Nanobody mutations against V-type ATP synthase subunit E from Eubacteriales

Target sequence: MDIQQQDEKLSKFIEAINKDAEDRRSRILAEVEEYNKAEMEKAETEALTEAYHMIQEQMAQMRTSIRRELSQKEISLHRETLMQRENITKRVFEEAKKHLTAFTQSADYETFLVKAASNAKSVFPKGDIILSMRPSDMKFANMVAKVFEGRATVQEDESILLGGMRIRCQELGLVIDDTLDTRLNDQKAWFAQHSGLAVTAET

Starting nanobody, numbered sequentially along the chain: EVQLVESGGGQVETGGSLRLSCQASGSTFSIKYMAWFRQRPGKEREFVATIDTDDDATTYGSSVKGRFTISRDNAKSTVYLQMNSLKPEDTAVYYCYAGLYDGESWGQGTQVTVSS

In silico complex, binder last:
């Protein structure tokens, strides 16, 4: 009895030492994980922001050049101006597609998908979720579905060409379209409205 | 730093079964998930199945769901693809894939041929 009590006290003492060591290790690991998470979110945002800014810089330079040329040729070449505008727009957005494709092949793409799923979880706090992804991204399916803690089913959607995902809440009948396809198309509309290539009366 | 070696490919009749294996070596603790892809003649490489290393959660491509099963043996750092009810359209080169924390790794591929 006394020997068993001494063994129990020693075991509790050892457990306390081990628990304290585990607590310190867990705190350090949590700090490293939080730092790594912040760095990954920063890298993801910086990659997408850099691609967007490069498109904006190219648009500004083209605007200045085209405006000068149009002033000199306005009378003779209205039709050719529209064709040049369309060609410049096409080249800018083909270049943007190349950057998005490279992004989807980078290590940052996985983090982007998880972040998009997390944002959607905030919008849809309850209910069953259907995630749609392009076939080549299905290797990420389990990872993004885990964000929803058992609420999500992932399916292939061949209509998604560039990447990202579409997120549907079954109960609400609402859809978040976070595909790169839609983001790029939205920039085409923005570019047509805000570039110096559009014919607009500014009075 | 992760090497993947596939085995188990070969020729089988329609309706038959094959089991592919992929042995991982090197920095195997950096593997987040493993997957199988295939490239059918004249087509681009397509997703077949994936399995997570932390909880063995699985997802399958729509063309193979219900017929193929992905599994793994953590002790051997090996992933398997059990292919049942094989069809001629399953004829392809099957590639093992590993998603790493800092990149990816591909195997060299193994040929699967399903004859009529």
């Amino acid at each position: 009895m006394d020997i068993q009590q001494q063994d129990e006290k020693l075991s509790k003492f050892i457990e306390a030492i081990n628990k304290d060591a585990e607590d310190r290790r867990s705190r350090i690991l949590a700090e490293v994980e939080e730092y790594n998470k912040a760095e990954m979110e920063k890298a993801e945002t910086e990659a997408l922001t850099e691609a967007y800014h490069m498109i904006q810089e190219q648009m500004a330079q083209m605007r200045t050049s085209i405006r000068r040329e149009l002033s000199q040729k306005e009378i003779s070449l209205h039709r050719e101006t529209l064709m040049q505008r369309e060609n410049i727009t096409k080249r800018v957005f083909e270049e943007a597609k190349k950057h998005l494709t490279a992004f989807t092949q980078s290590a940052d793409y996985e983090t982007f998908l998880v972040k998009a799923a997390s944002n959607a979880k905030s919008v849809f706090p309850k209910g069953d979720i259907i995630l749609s992804m392009r076939p080549s991204d299905m290797k990420f399916a389990n990872m993004v579905a885990k964000v929803f803690e058992g609420r999500a089913t992932v399916q292939e959607d061949e209509s998604i060409l560039l990447g990202g995902m579409r997120i549907r809440c079954q109960e609400l009948g609402l859809v978040i379209d976070d595909t790169l396809d839609t983001r790029l198309n939205d920039q085409k509309a923005w570019f047509a409205q805000h570039s110096g290539l559009a014919v607009t009366a500014e009075t | 730093e992760v090497q993947l070696v596939e085995s188990g490919g070969g020729q089988v009749e329609t309706g038959g079964s094959l089991r592919l294996s992929c042995q991982a070596s090197g920095s195997t603790f950096s593997i987040k998930y493993m997957a199988w892809f295939r490239q059918r003649p004249g087509k681009e490489r397509e997703f077949v199945a994936t399995i997570d290393t932390d909880d063995d959660a699985t997802t399958y491509g729509s063309s193979v769901k219900g017929r193929f099963t992905i599994s793994r043996d953590n002790a051997k750092s090996t992933v398997y693809l059990q292919m049942n009810s094989l069809k001629p359209e399953d004829t392809a080169v099957y590639y093992c894939y590993a998603g790493l924390y800092d990149g990816e790794s591909w195997g060299q591929g193994t040929q699967v041929t399903v004859s009529s």

The structures and binding effects described here are all computed predictions, not measurements.

1. Is the D52Y+D54E variant a poorer binder than the working design (the best so far, initially the starting nanobody)? Prediction: yes, a poorer binder. Both CDR2 aspartates form salt bridges with target K146, and D52 also packs against target N142. Glutamate keeps the charge at 54, whereas tyrosine makes 52 neutral and bulky, which may suit the lysine less. The variant has no reliable pose to confirm this.

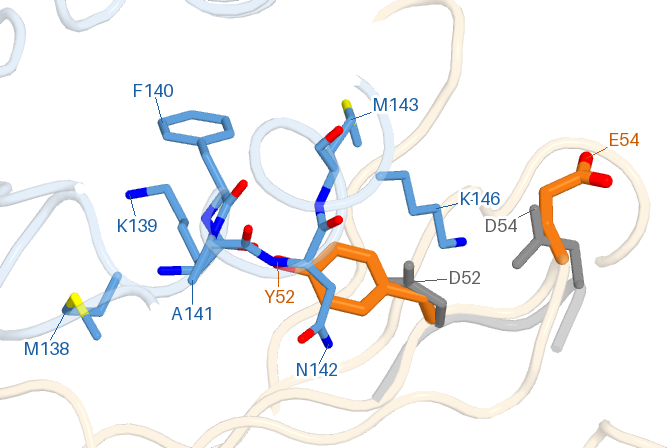
D52Y+D54E laid onto the earlier pose near target N142 and K146, with old side chains gray, new ones orange and target residues blue. Each close-up shows one of several predicted models, with close polar atoms joined by dashes; some don't hold up in repeat predictions, and the text doesn't count them.

2. Determine whether binding rises after K32Q+D52Y. Prediction: no, it falls steeply. K32 in CDR1 pairs with target E110, while D52 pairs with target K146. Neutral replacements can form neither salt bridge, a plausible reason for the drop, although the variant's placement is uncertain.

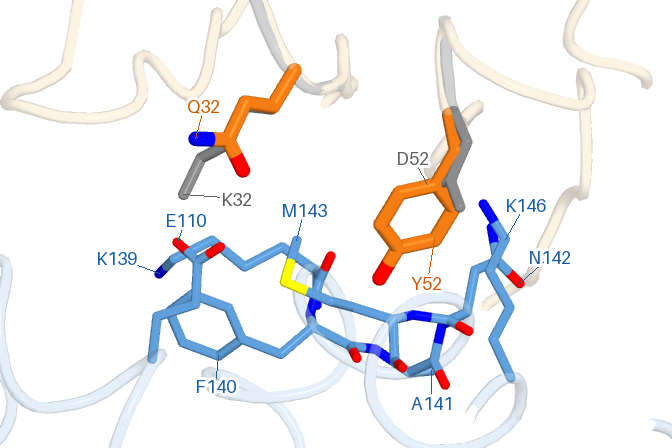
K32Q+D52Y superimposed on the earlier pose, with target E110, N142 and K146.

3. Does Y33H+D52H render the nanobody less effective at binding? Prediction: yes, far less effective. Y33 in CDR1 lies against target K139 and M143. Histidine offers a smaller, more polar ring there, and at 52 it has no negative charge for target K146. No dependable complex emerges, and either mutation could be responsible.

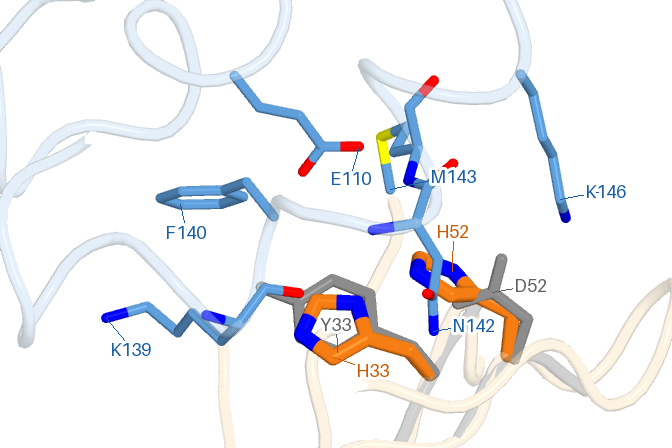
Y33H+D52H overlaid on the earlier pose beside target K139, M143 and K146.

4. Would Y33S+G99S leave the nanobody binding any differently from the working design? Prediction: yes, much more weakly. Serine cannot cover target K139 and M143 as the Y33 ring does. G99 in CDR3 makes no lasting contact, but replacing glycine can restrict a loop's shape. With the pose unresolved, lost packing is only the more obvious suspect.

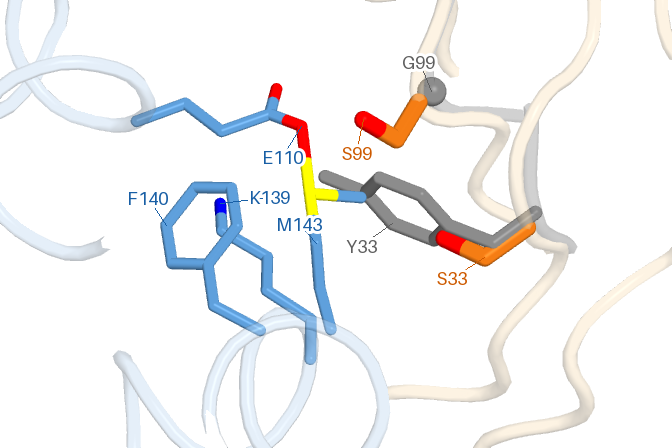
Y33S+G99S with target E110, K139, F140 and M143.

5. Imagine a nanobody that differs from the working design only by D54G+A57I+Y97S. How would its affinity compare? Prediction: it is lower. In the working design, D54 pairs with target K146, A57 in CDR2 touches target N142 and makes a backbone hydrogen bond with it, and Y97 in CDR3 rests on target K139. The mutations remove a charge, add a branched side chain and remove a ring. Without a trustworthy pose, their effects cannot be separated.

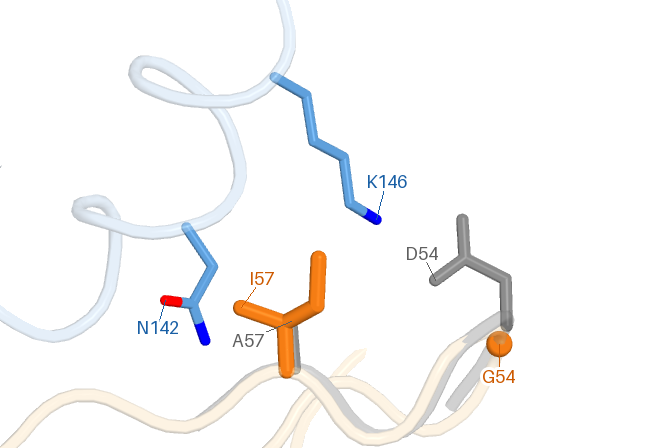
A57I and D54G near target N142 and K146.

6. Describe how D54Q+T59F binds compared with the working design. Prediction: it binds more weakly. T59 in CDR2 packs against target A141 and hydrogen-bonds to target N142. Phenylalanine adds a ring but has no hydroxyl, and glutamine removes the charge at 54. A ring with no polar group may be a poor trade at 59, but the new contacts are undetermined.

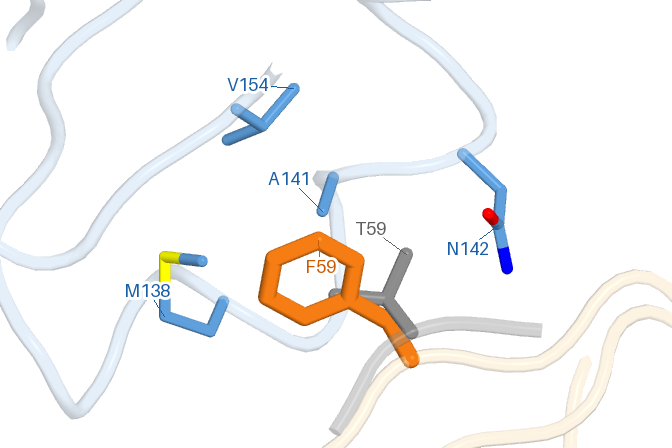
T59F beside target M138, A141, N142 and V154.

7. Is the D54S+Y97F variant a poorer binder than the working design? Prediction: yes, it is poorer. Serine cannot make the salt bridge from 54 to target K146. Phenylalanine keeps the ring that meets target K139 and drops only the hydroxyl. The variant is not placed with confidence, and the original contacts do not reveal which change matters.

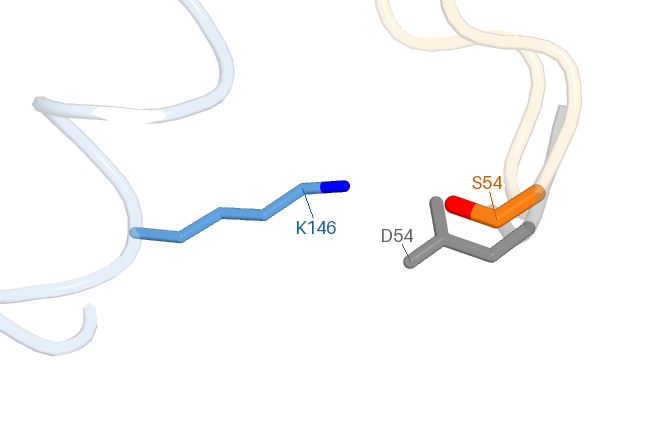
D54S next to target K146.

8. Determine whether binding rises after K32L+T50R+T59K. Prediction: no, it falls sharply. Leucine removes the charge that pairs with target E110. T50 in CDR2 sits against target K139, so arginine there would bring like charges together, while lysine replaces the short hydroxyl side chain at 59. Repulsion and crowding are plausible, though no credible pose is available to show them.

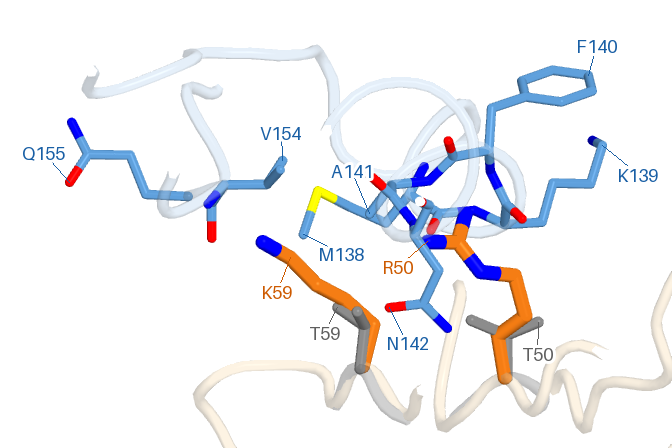
T59K and T50R laid onto the earlier pose near target M138, K139, A141 and N142.

9. Does T50L+D52Q+A57P render the nanobody less effective at binding? Prediction: yes, much less effective. All three positions lie in CDR2. Leucine adds bulk beside target K139, and glutamine removes a countercharge for target K146. Proline constrains the backbone and lacks an amide hydrogen, which could disturb the bond between 57 and target N142. These remain inferences because the binding geometry is uncertain.

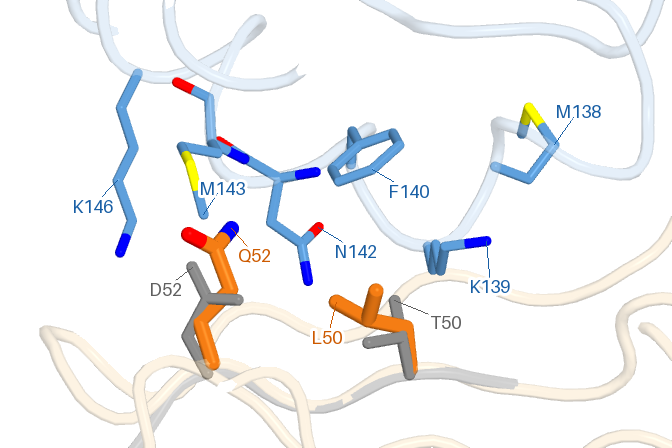
D52Q and T50L superimposed on the earlier pose, with target K139, N142 and K146.

10. Would D52M+A57R+T58H leave the nanobody binding any differently? Prediction: yes, far more weakly. Methionine removes the acid facing target K146, and arginine adds positive charge to the same loop. T58, also in CDR2, only grazes target N142. The variant finds no convincing pose, but a less acidic CDR2 tip at 52 and a new cation nearby could both disfavor the lysine.

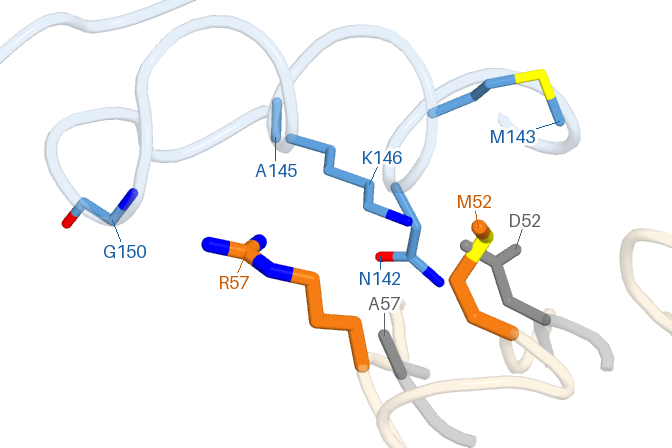
D52M and A57R near target N142, A145 and K146.

11. Imagine a nanobody that differs from the working design only by D54Y+Y97D+Y101M. How would its affinity compare? Prediction: it is higher. Where Y97 packed against target K139, D97 forms a salt bridge with it, and nanobody E104 gains another to the same lysine. Y54 gives up the bridge to target K146 and makes no stable contact, so that bridge is dispensable here. In CDR3, Y101 had no lasting contact and M101 just brushes target A107. Charge pairing around target K139 is the likeliest benefit, though no mutation is tested alone. All three carry forward into the working design.

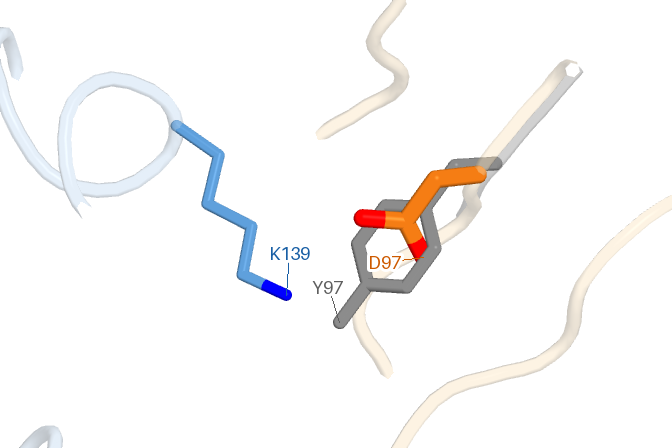
Y97D beside target K139.

12. Describe how A57G+D97G binds compared with the working design. Prediction: it binds much more weakly. Glycine at 97 removes the newly acquired salt bridge to target K139. At 57 it could keep the backbone hydrogen bond, but lacks the methyl group that touches target N142. Both glycines may also loosen their loops, and the resulting pose is unreliable.

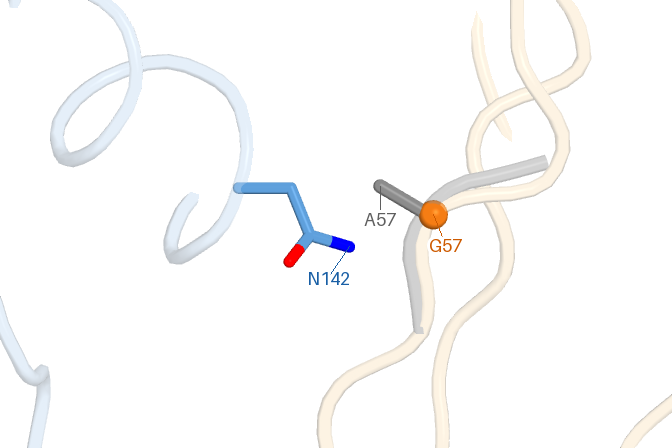
A57G overlaid on the earlier pose next to target N142.

13. Is the A35V+G103F+E104I variant a poorer binder than the working design? Prediction: yes, far poorer. Isoleucine removes the CDR3 charge at 104 that pairs with target K139. Valine enlarges A35, a CDR1 residue in marginal contact with that lysine, and phenylalanine replaces a CDR3 glycine with no persistent contact. The lost salt bridge is a reasonable explanation, but with no firm pose, crowding or loop distortion is also possible.

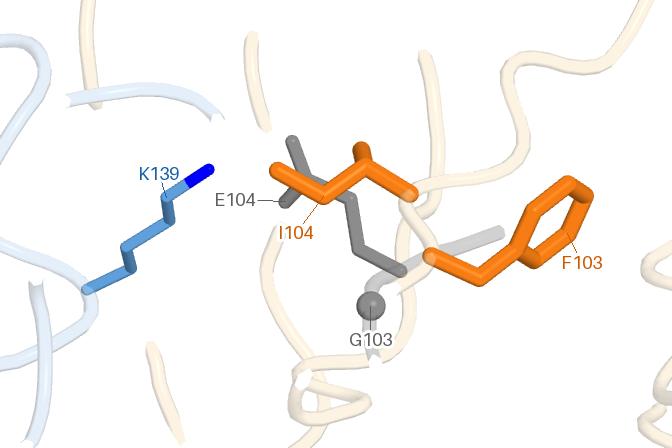
E104I and G103F laid onto the earlier pose near target K139.

14. Determine whether binding rises after A35D+Y54L. Prediction: no, it drops greatly. A35 scarcely reaches target K139 and Y54 has no stable partner, so the existing contacts do not explain the result, and the variant's own are undetermined. Aspartate at 35 might be partly buried or too close to nanobody D97 and E104. Adding an acid near target K139 is evidently no guarantee of a predicted gain.

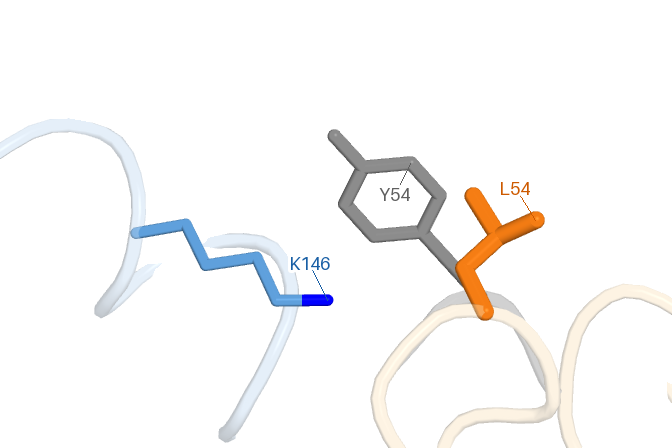
Y54L superimposed on the earlier pose near target K146.

15. Does D55W+T59N render the nanobody less effective at binding? Prediction: yes, far less effective. Tryptophan puts a large neutral ring in place of D55, a CDR2 salt-bridge partner of target K146. Asparagine can still form hydrogen bonds, but may fit against target A141 and N142 less well than threonine. The complex is too uncertain to assign the loss to either mutation.

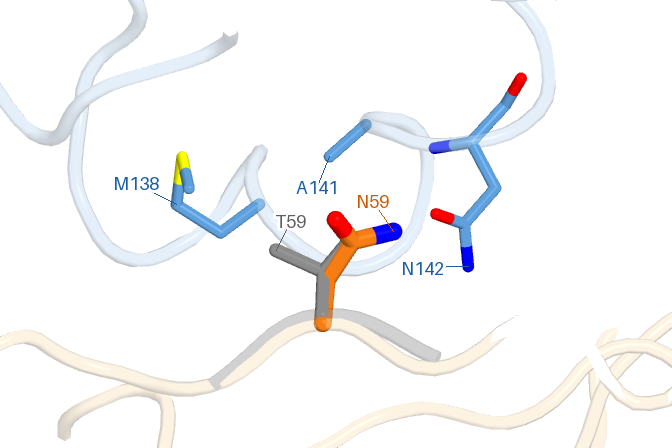
T59N overlaid on the earlier pose, with target M138, A141 and N142.

16. Would Y33I+D97K leave the nanobody binding any differently? Prediction: yes, much more weakly. In the working design, Y33 lies against target K139 and F140, and isoleucine lacks its flat aromatic surface. Lysine at 97 reverses a charge that attracts target K139. Poorer packing and repulsion could both contribute, although no well-defined pose results.

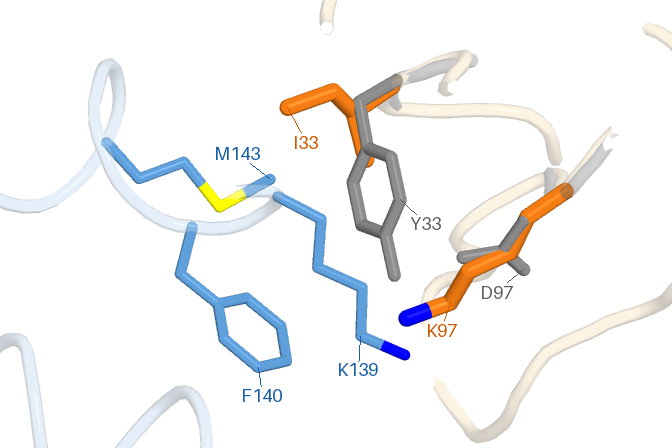
Y33I+D97K laid onto the earlier pose beside target K139, F140 and M143.

17. Imagine a nanobody that differs from the working design only by A57H+T59Y. How would its affinity compare? Prediction: it is far higher. H57 keeps the backbone hydrogen bond to target N142 and adds a second hydrogen bond to that residue. T59 reached only target A141 and N142. Y59 gives up threonine's hydrogen bond, but packs against target M138, A141, N142 and V154 and hydrogen-bonds to the V154 backbone. Nanobody D55 loses its salt bridge to target K146, apparently an affordable cost. Tyrosine's hydroxyl may explain the contrast with phenylalanine in trial 6, though the accompanying mutations and the background differ. Both mutations join the working design and share the credit.

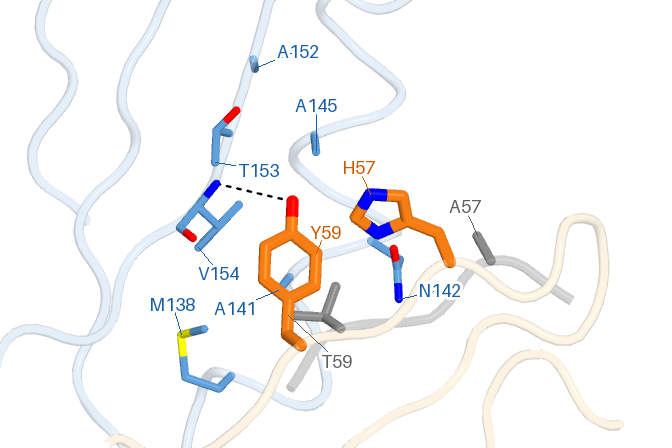
A57H+T59Y with target M138, A141, N142 and V154.

18. Describe how Y33P+Y59D binds compared with the working design. Prediction: it binds far more weakly. Proline removes the ring against target K139 and F140 and may distort CDR1. Aspartate at 59 is probably too short to reach the target V154 backbone, and brings charge to a largely nonpolar patch. No secure pose is obtained, and both lost rings may matter.

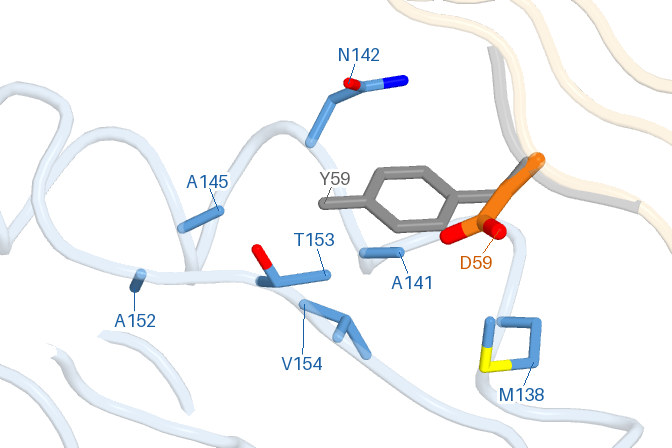
Y59D superimposed on the earlier pose near target M138, A141, N142 and V154.

The best design overall comes from trial 17 and carries D54Y+A57H+T59Y+Y97D+Y101M. It is predicted to bind far better than the starting nanobody, with moderate confidence in the modelled interface.

Final sequence: EVQLVESGGGQVETGGSLRLSCQASGSTFSIKYMAWFRQRPGKEREFVATIDTYDDHTYYGSSVKGRFTISRDNAKSTVYLQMNSLKPEDTAVYYCDAGLMDGESWGQGTQVTVSS

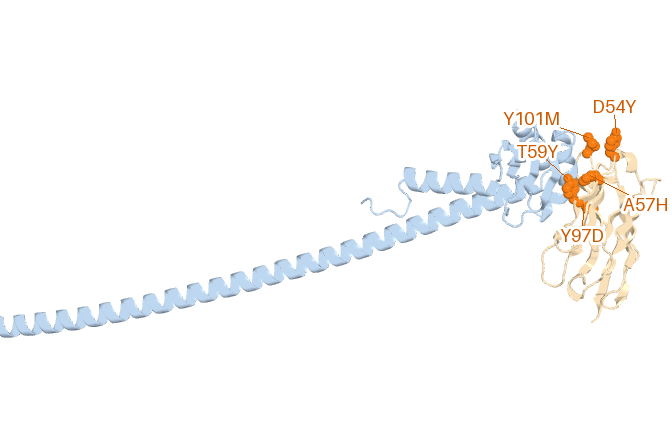
The final complex, with the target pale blue, the nanobody pale orange and side chains that differ from the start as orange spheres.

The predictions favor a binder that covers the target's helical stretch from M138 to K146 and reaches the strand bearing V154 and E156. Target K139 is best served by packing from nanobody Y33, F37 and T50, with acidic CDR3 residues nearby. E104 supplies the salt bridge in the final model. D97 arrives with a predicted gain, although its own bridge is not among the final contacts.

In CDR2, the predictions favor aspartate at 52 for target K146, a hydrogen-bonding histidine at 57 for target N142, and tyrosine at 59, whose ring covers a mostly nonpolar patch and whose hydroxyl can reach the target V154 backbone. The bridges from 54 and 55 appear expendable in the right combination. Nanobody K32 pairs with target E110, while framework F47 packs against target M138 and framework S62 hydrogen-bonds to target E156, though neither framework residue is varied.

The predictions argue against replacing nanobody K32, Y33 or D52, stripping the acids from 97 and 104, placing positive charge beside target K139, enlarging A35, or putting proline at 33 or 57. Every trial combines mutations, so these preferences are inferred from patterns and are not established for any single position.